Interviewer: A tryptophan sits in a loop at this site on our target, a phytanoyl-CoA dioxygenase from Pseudomonadota.

The target sequence is: MNTRHQRILSPEQIRDYRDTGYLNLRQVLDPKLLARLIATTERLYDEGRSLQQKSKHYDLEPAHTALAPRIRRISSPTELDSVYVEAAFDSILGDIAADLLGGAVKFYHSKINFKLPHGGAEIGWHQDWPVFPHTNTNLVALSVPLNPSRAINGCLQTIPGSHKLGPRSHWENGIYKLNCNHTMTREDFENVVDNELDVGDVVAHHGLAVHGSSQNRSDTLRTTYIIQYAAADSFAYTAPVVDSIHRNQMVRGEPATHARVETGIIELPPDFSAGYSGIYALQTAGKN

The starting minibinder, 63 residues long, is: MEEEIKELAKRFGNERFSEAVEDFLKEHPEIVEELSEMDMRELALFAFDNLEDPGGKLRKYIR

Here is the predicted structure of the unmutated complex.
Amino acid sequence: MNTRHQRILSPEQIRDYRDTGYLNLRQVLDPKLLARLIATTERLYDEGRSLQQKSKHYDLEPAHTALAPRIRRISSPTELDSVYVEAAFDSILGDIAADLLGGAVKFYHSKINFKLPHGGAEIGWHQDWPVFPHTNTNLVALSVPLNPSRAINGCLQTIPGSHKLGPRSHWENGIYKLNCNHTMTREDFENVVDNELDVGDVVAHHGLAVHGSSQNRSDTLRTTYIIQYAAADSFAYTAPVVDSIHRNQMVRGEPATHARVETGIIELPPDFSAGYSGIYALQTAGKN
Amino acid sequence: MEEEIKELAKRFGNERFSEAVEDFLKEHPEIVEELSEMDMRELALFAFDNLEDPGGKLRKYIR
Repeated sequence: MNTRHQRILSPEQIRDYRDTGYLNLRQVLDPKLLARLIATTERLYDEGRSLQQKSKHYDLEPAHTALAPRIRRISSPTELDSVYVEAAFDSILGDIAADLLGGAVKFYHSKINFKLPHGGAEIGWHQDWPVFPHTNTNLVALSVPLNPSRAINGCLQTIPGSHKLGPRSHWENGIYKLNCNHTMTREDFENVVDNELDVGDVVAHHGLAVHGSSQNRSDTLRTTYIIQYAAADSFAYTAPVVDSIHRNQMVRGEPATHARVETGIIELPPDFSAGYSGIYALQTAGKN
Repeated sequence: MEEEIKELAKRFGNERFSEAVEDFLKEHPEIVEELSEMDMRELALFAFDNLEDPGGKLRKYIR
């Protein structure tokens, strides 16, 4: 009787991830689960259209109205419907995360990003780890597109190999920008890759991969369910940016009895325990 | 136009570039629409080619 979890990613796929800091996986999601994710996400979007201001789970563009809703993010959708729990914990996504993180993995947070048609906002260049630094860098985000993701509608952009160069500063002149643009070189921008995806695909990116996404300049929506996983032996130094009742619950393998700690001096984000204004607000905050 | 210039300057996401871009666009408003249609990668490359190394490249826009 086989008592060991078998790896679902090939050795070549794991090597590609280690070398580049990202991995595109084609048509890996169960179509029935995917259809439920899409339908539930559409319902949650519609439920948010009458909101007049940001709530615990909903972040709104300034132009949002009930007649022309512009919801840009749903935080912690696992608290809103069990389909997101099923996807994050009981689907192939957990197996992919376990293969990439070394077998024992836990949930950290999740969100749904809506990059709305006709100017849905860009997300500037950043790394995830500096925003929620852990004792080591074994963090991975899995992005599940709920409609086609293309360069024209603001797909995920990554810089291959950037995860090997360590954390970059997300502070500029004493102001937290939640971007690392001031550290980047022309060569960084020349090496950008567009991660175009079909529905059913997944892209994984490493916690130190430099990434972002441009404005949506099309008439099509880009909706993405994003799950952040951590290795079981990786523990956050700072308050979470997104509160979640599922944080640190095991997805695969056993809880760690030790933290794996990478040495050195690290940059910290601001103390988010009093609130997190969100990536959109922080990246556009004035420097005056 | 001035609000459009300020908004475009913020997209460069680098304080040095944002200040230089705002000043440059006030003197060269004819290119604001072209830059507004660029994505983040294109804007960054434009900034490197035209604003960080002024030794010859900005002269294209001064004429």

What kind of evidence are we discussing?

Designer: All structures and outcomes are computed predictions, and none has been confirmed by experiment.

Interviewer: The first trial puts F12N and E15A into the binder. What happens?

Designer: In a binder loop, the Phe12 backbone hydrogen-bonds to target Asn181, while Glu15 in helix 2 bonds to target Glu172 and Asn173. Predicted binding is far weaker after the mutations. No reliable pose emerges, and either could be responsible.

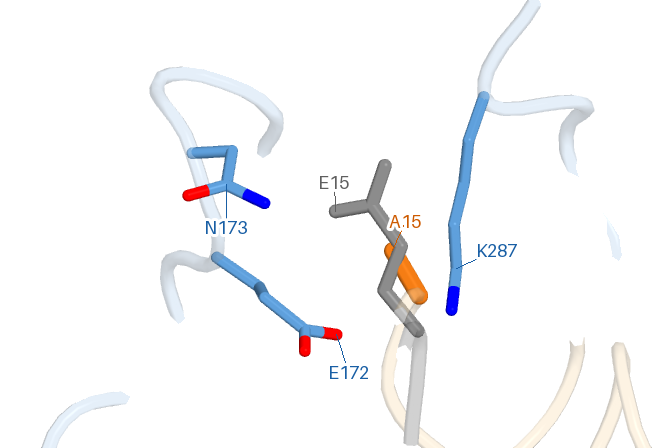
E15A is overlaid on the earlier pose, with the old side chain gray, the new one orange, and target Glu172, Asn173 and Lys287 blue. Dashes in these pictures mark polar contacts in a single prediction; the text follows the consensus of the predictions, so the two can differ.

Interviewer: What about R11K with F48I?

Designer: Arg11 in helix 1 forms a salt bridge with target Glu122, and Phe48 in helix 4 rests against target Thr185, Arg186 and Phe189. This is a much poorer predicted binder, with no dependable placement. Charge and hydrophobic character are preserved, so side-chain shape may matter.

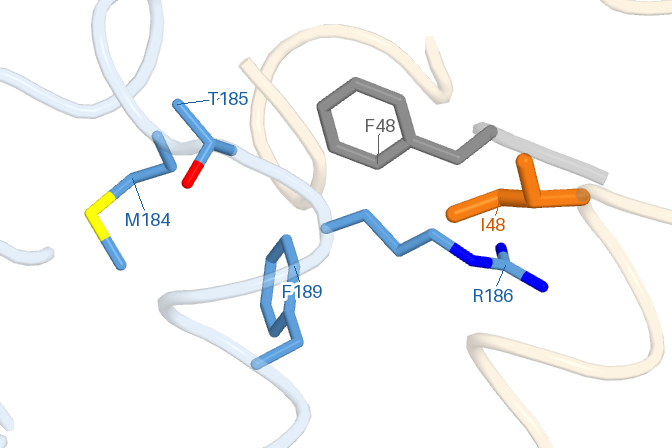
F48I is shown with target Thr185, Arg186 and Phe189.

Interviewer: And R11Q, M38Y and D39S?

Designer: Arg11 makes that salt bridge, while loop residues Met38 and Asp39 graze the target, the former at Arg217, the latter at Gln157 and Ser214. The predicted effect is strongly negative, and the pose is uncertain. Losing the bridge is one possible cause.

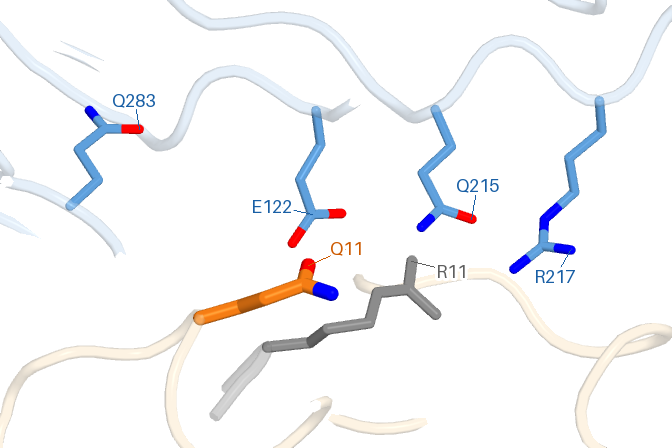
R11Q is overlaid on the earlier pose near target Glu122 and Arg217.

Interviewer: How do D39N, M40I and L45A fare?

Designer: Asp39 is peripheral, but in helix 4, Met40 nestles among target loop residues including Ile123, Trp125 and Ser214, and Leu45 meets target Arg186 and Phe189. Predicted binding is much weaker, without a clear pose. Shortening two packing side chains may remove too much contact.

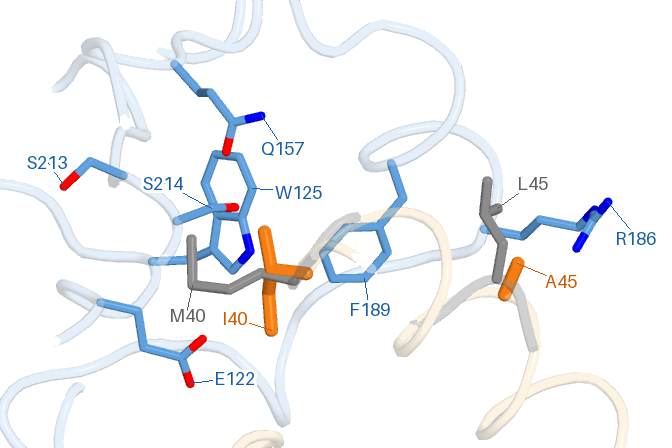
M40I and L45A are overlaid on the earlier pose near target Trp125, Arg186 and Phe189.

Interviewer: What do E7K, M40Q and A44G do?

Designer: Glu7 in helix 1 has no lasting contact, Met40 occupies that loop pocket, and Ala44 in helix 4 touches target Phe189. The result is a better predicted binder and becomes the baseline. Gln40 stays against target Trp125 and hydrogen-bonds to Gln157 and the Ile123 and Ser213 backbones. Those bonds may offset lighter contact at Gly44 and a lost bond from binder Arg41 to target Val192, though no mutation is isolated.

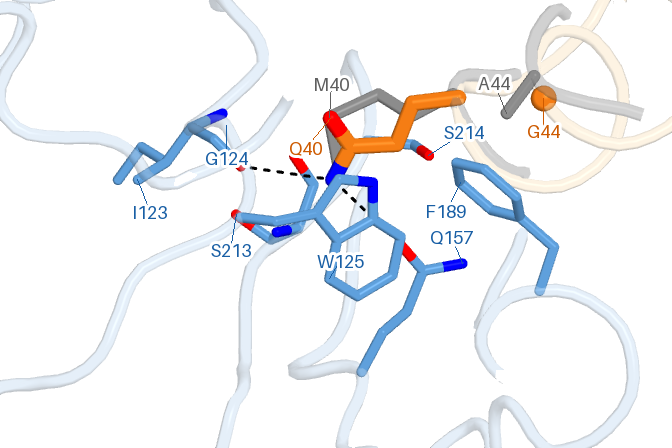
M40Q and A44G are shown with target Ile123, Trp125, Gln157 and Phe189.

Interviewer: From there, what about S36Y, Q40E and R41L?

Designer: Ser36 in helix 3 now lacks a stable contact, Gln40 makes its pocket bonds, and Arg41 lies against target Val192. The predicted effect is sharply negative, leaving no trustworthy pose. Glutamate cannot donate hydrogen bonds as glutamine does, which might contribute.

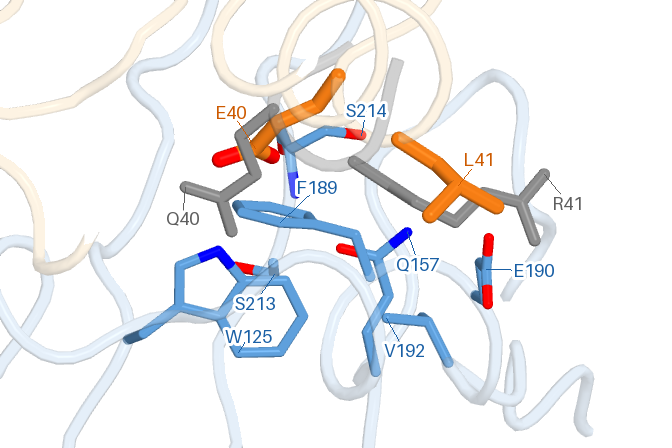
Q40E and R41L are shown with target Trp125, Gln157 and Val192.

Interviewer: And S36D with G55N?

Designer: Neither Ser36 nor loop residue Gly55 consistently touches the target. Predicted binding is stronger, so both mutations stay. The Asp36 backbone bonds to target Arg217, and binder Gly13 gains a backbone-to-backbone bond with target His182. A negative charge near Arg217 may help, although Asn55 could act indirectly.

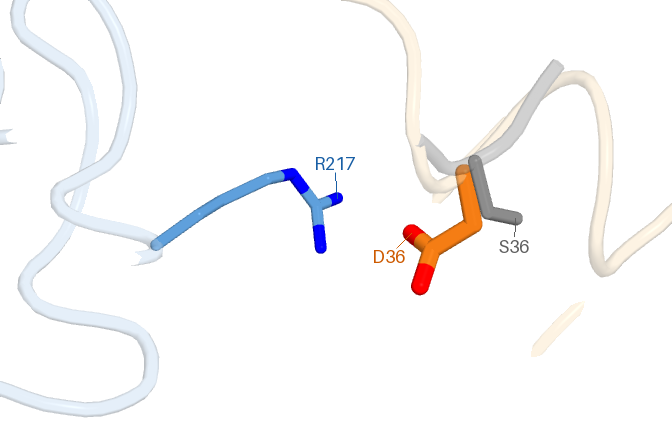
S36D is shown with target Arg217.

Interviewer: What comes of E15H and Q40Y?

Designer: Glu15 bonds to target Glu172 and Asn173, and Gln40 to the pocket's backbone. The pair gives a far poorer predicted binder that cannot be placed reliably. Tyrosine may crowd the pocket, or the glutamate may be missed.

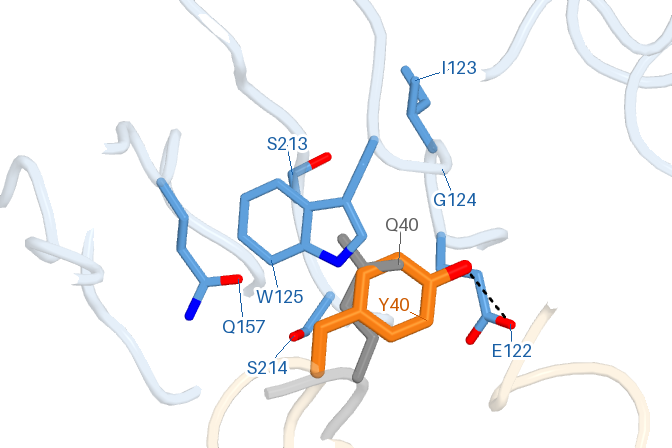
Q40Y is shown with target Ile123, Trp125 and Ser213.

Interviewer: What about E37D with F48D?

Designer: Glu37 in helix 3 brushes target Arg217, while Phe48 covers target Met184, Thr185, Arg186 and Phe189. Predicted binding is far weaker. Asp37 still brushes Arg217, and Asp48 forms a salt bridge with Arg186 but loses the other contacts. A charge pair apparently cannot replace the ring's broad packing.

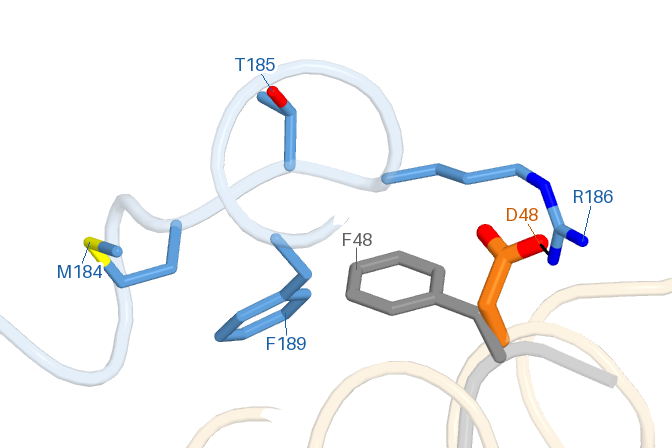
F48D is shown with target Met184, Arg186 and Phe189.

Interviewer: And E37D with Q40M?

Designer: Glu37 again starts beside target Arg217, and Gln40 in the pocket. The predicted effect is positive, and this becomes the baseline. Met40 contacts both target loops, Glu122 through Trp125 and Gly212 through Ser214. The backbones of binder Asp37 and Asp36 bond to target Arg217 and Gln215, respectively. Fuller packing, these bonds, or both could explain the gain.

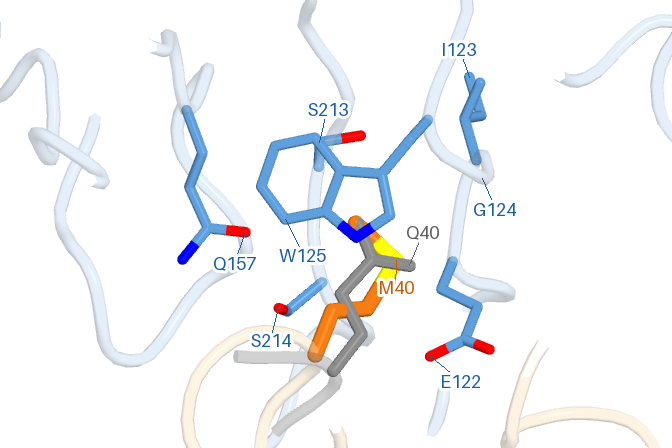
Q40M is shown with target Glu122, Trp125 and Ser214.

Interviewer: How do G13S and D23E fare?

Designer: Loop residue Gly13 has its backbone bond to target His182, and Asp23 in helix 2 has no persistent contact. This is a better predicted binder, so both are carried forward. Ser13 keeps the bond and adds contact with target Asn181, while binder Lys10 reaches target Lys287. The added packing may help, though Glu23's share is unknown.

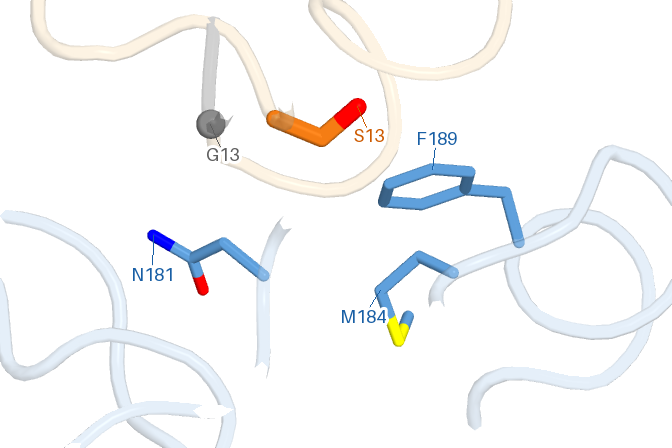
G13S is shown with target Asn181, Met184 and Phe189.

Interviewer: What about K10L, D37I and F48Y?

Designer: Lys10 in helix 1 touches target Lys287, Asp37 bonds to target Arg217, and Phe48 covers the patch around target Phe189. Predicted binding is weaker. Yet those contacts largely persist, and Tyr48 hydrogen-bonds to the backbone of target Met184, so the contacts do not explain the decline.

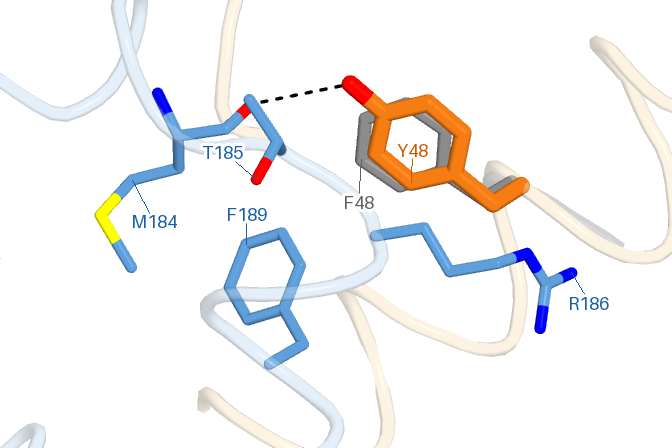
F48Y is shown with target Met184, Arg186 and Phe189.

Interviewer: And R11W with F48L?

Designer: Arg11 pairs with target Glu122, and Phe48 spans its patch. The predicted effect is strongly negative. Trp11 meets target Gly124 and Asn181 instead, Leu48 retains only Arg186 and Phe189, and binder Ser13 loses its contacts. These losses plausibly add up.

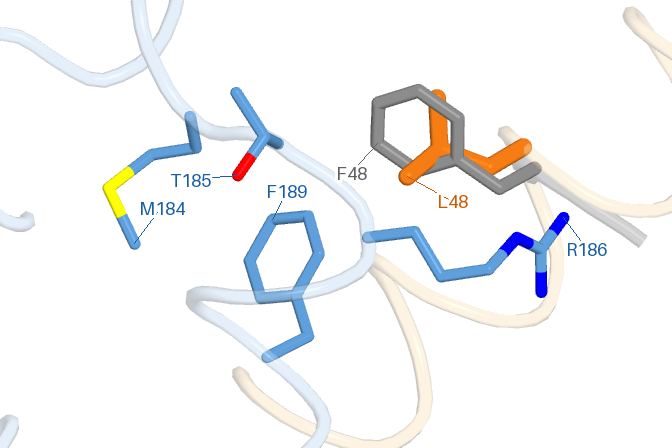
F48L is shown with target Met184, Thr185, Arg186 and Phe189.

Interviewer: What do R41V and G44F do?

Designer: Arg41 rests on target Val192, and Gly44 skims target Phe189. They make a much poorer predicted binder, with no settled pose. There may be no room for a ring at position 44, or valine may be too short at 41.

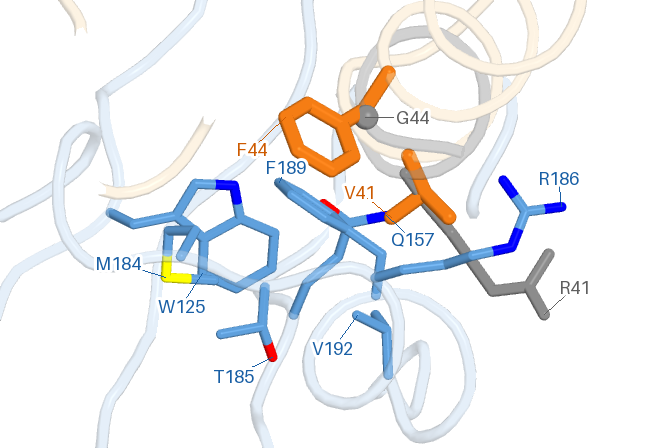
R41V and G44F are shown with target Trp125, Phe189 and Val192.

Interviewer: How about E15Q and D37P?

Designer: Glu15 bonds to target Asn173 near the like-charged Glu172, and the Asp37 backbone bonds to target Arg217. Predicted binding is much weaker, and the placement is unclear. Proline may distort helix 3, outweighing any relief of charge repulsion.

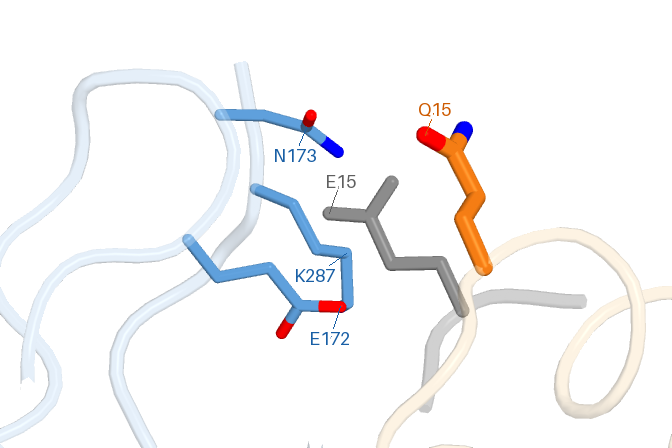
E15Q is overlaid on the earlier pose near target Glu172 and Asn173.

Interviewer: And S13L, M40T and G44D?

Designer: Ser13 meets target Asn181 and His182, Met40 fills the pocket, and Gly44 borders target Phe189. The predicted effect is heavily negative, with no credible pose. Crowding at 13, an underfilled pocket or charge beside the ring could each contribute.

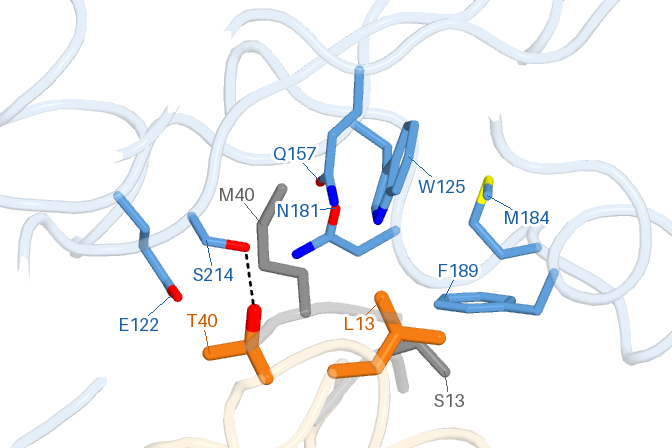
M40T and S13L are shown with target Trp125, Asn181 and Ser214.

Interviewer: What about D39F with F48Y?

Designer: Asp39 sits near the like-charged target Asp194, and Phe48 lies on its patch. This is a far poorer predicted binder, lacking a reliable pose. Tyr48 allowed a pose earlier, so Phe39 or the combination may be disruptive.

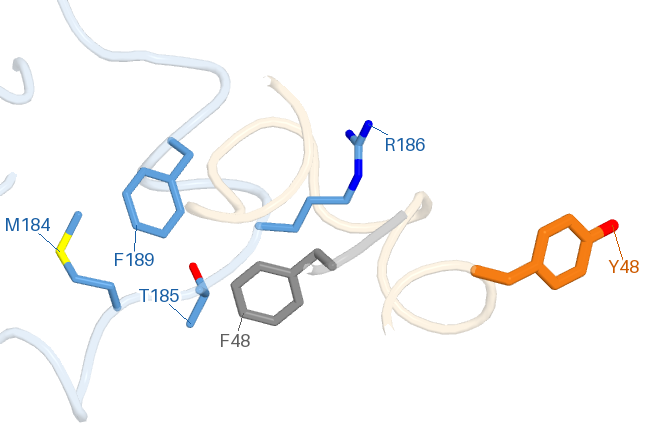
F48Y is overlaid on the earlier pose near target Met184, Arg186 and Phe189.

Interviewer: Which design comes out best?

Designer: The baseline reached with G13S and D23E, a far better predicted binder than the start. It carries E7K, G13S, D23E, S36D, E37D, A44G and G55N, with Met40 restored, and its interface is modelled with confidence.

Its sequence is: MEEEIKKLAKRFSNERFSEAVEEFLKEHPEIVEELDDMDMRELGLFAFDNLEDPNGKLRKYIR

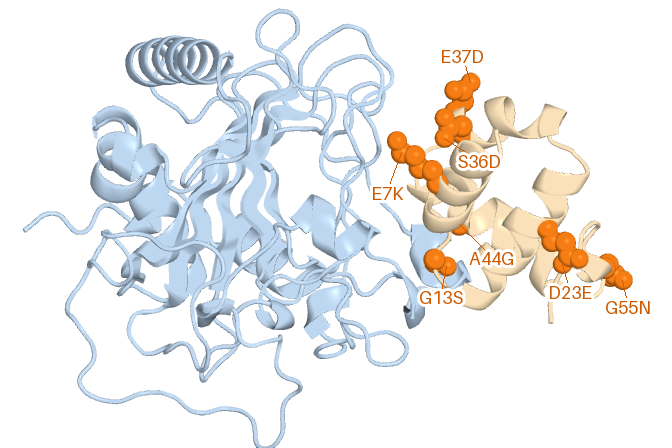
The final complex shows the target in pale blue and the binder in pale orange, with side chains that differ from the start as orange spheres.

Interviewer: So what does this target want from a binder?

Designer: The predictions favor an interface built on helix 4. Position 40 suits a flexible, unbranched methionine or glutamine beside target Trp125. Leu45 and Phe48 cover target Arg186 and Phe189, Asp49 pairs with Arg186, Arg41 meets target Val192, and position 44 stays small.

Around that core, they favor Arg11 pairing with target Glu122, a small residue at 13, Glu15 bonding to target Asn173, and aspartates at 36 and 37 whose backbones reach target Gln215 and Arg217.

Because the mutations come in groups, the cautions are inferences. The predictions argue against replacing Arg11, Glu15 or Phe48, putting branched, aromatic or charged residues at 40, adding bulk or charge at 44, and placing proline at 37.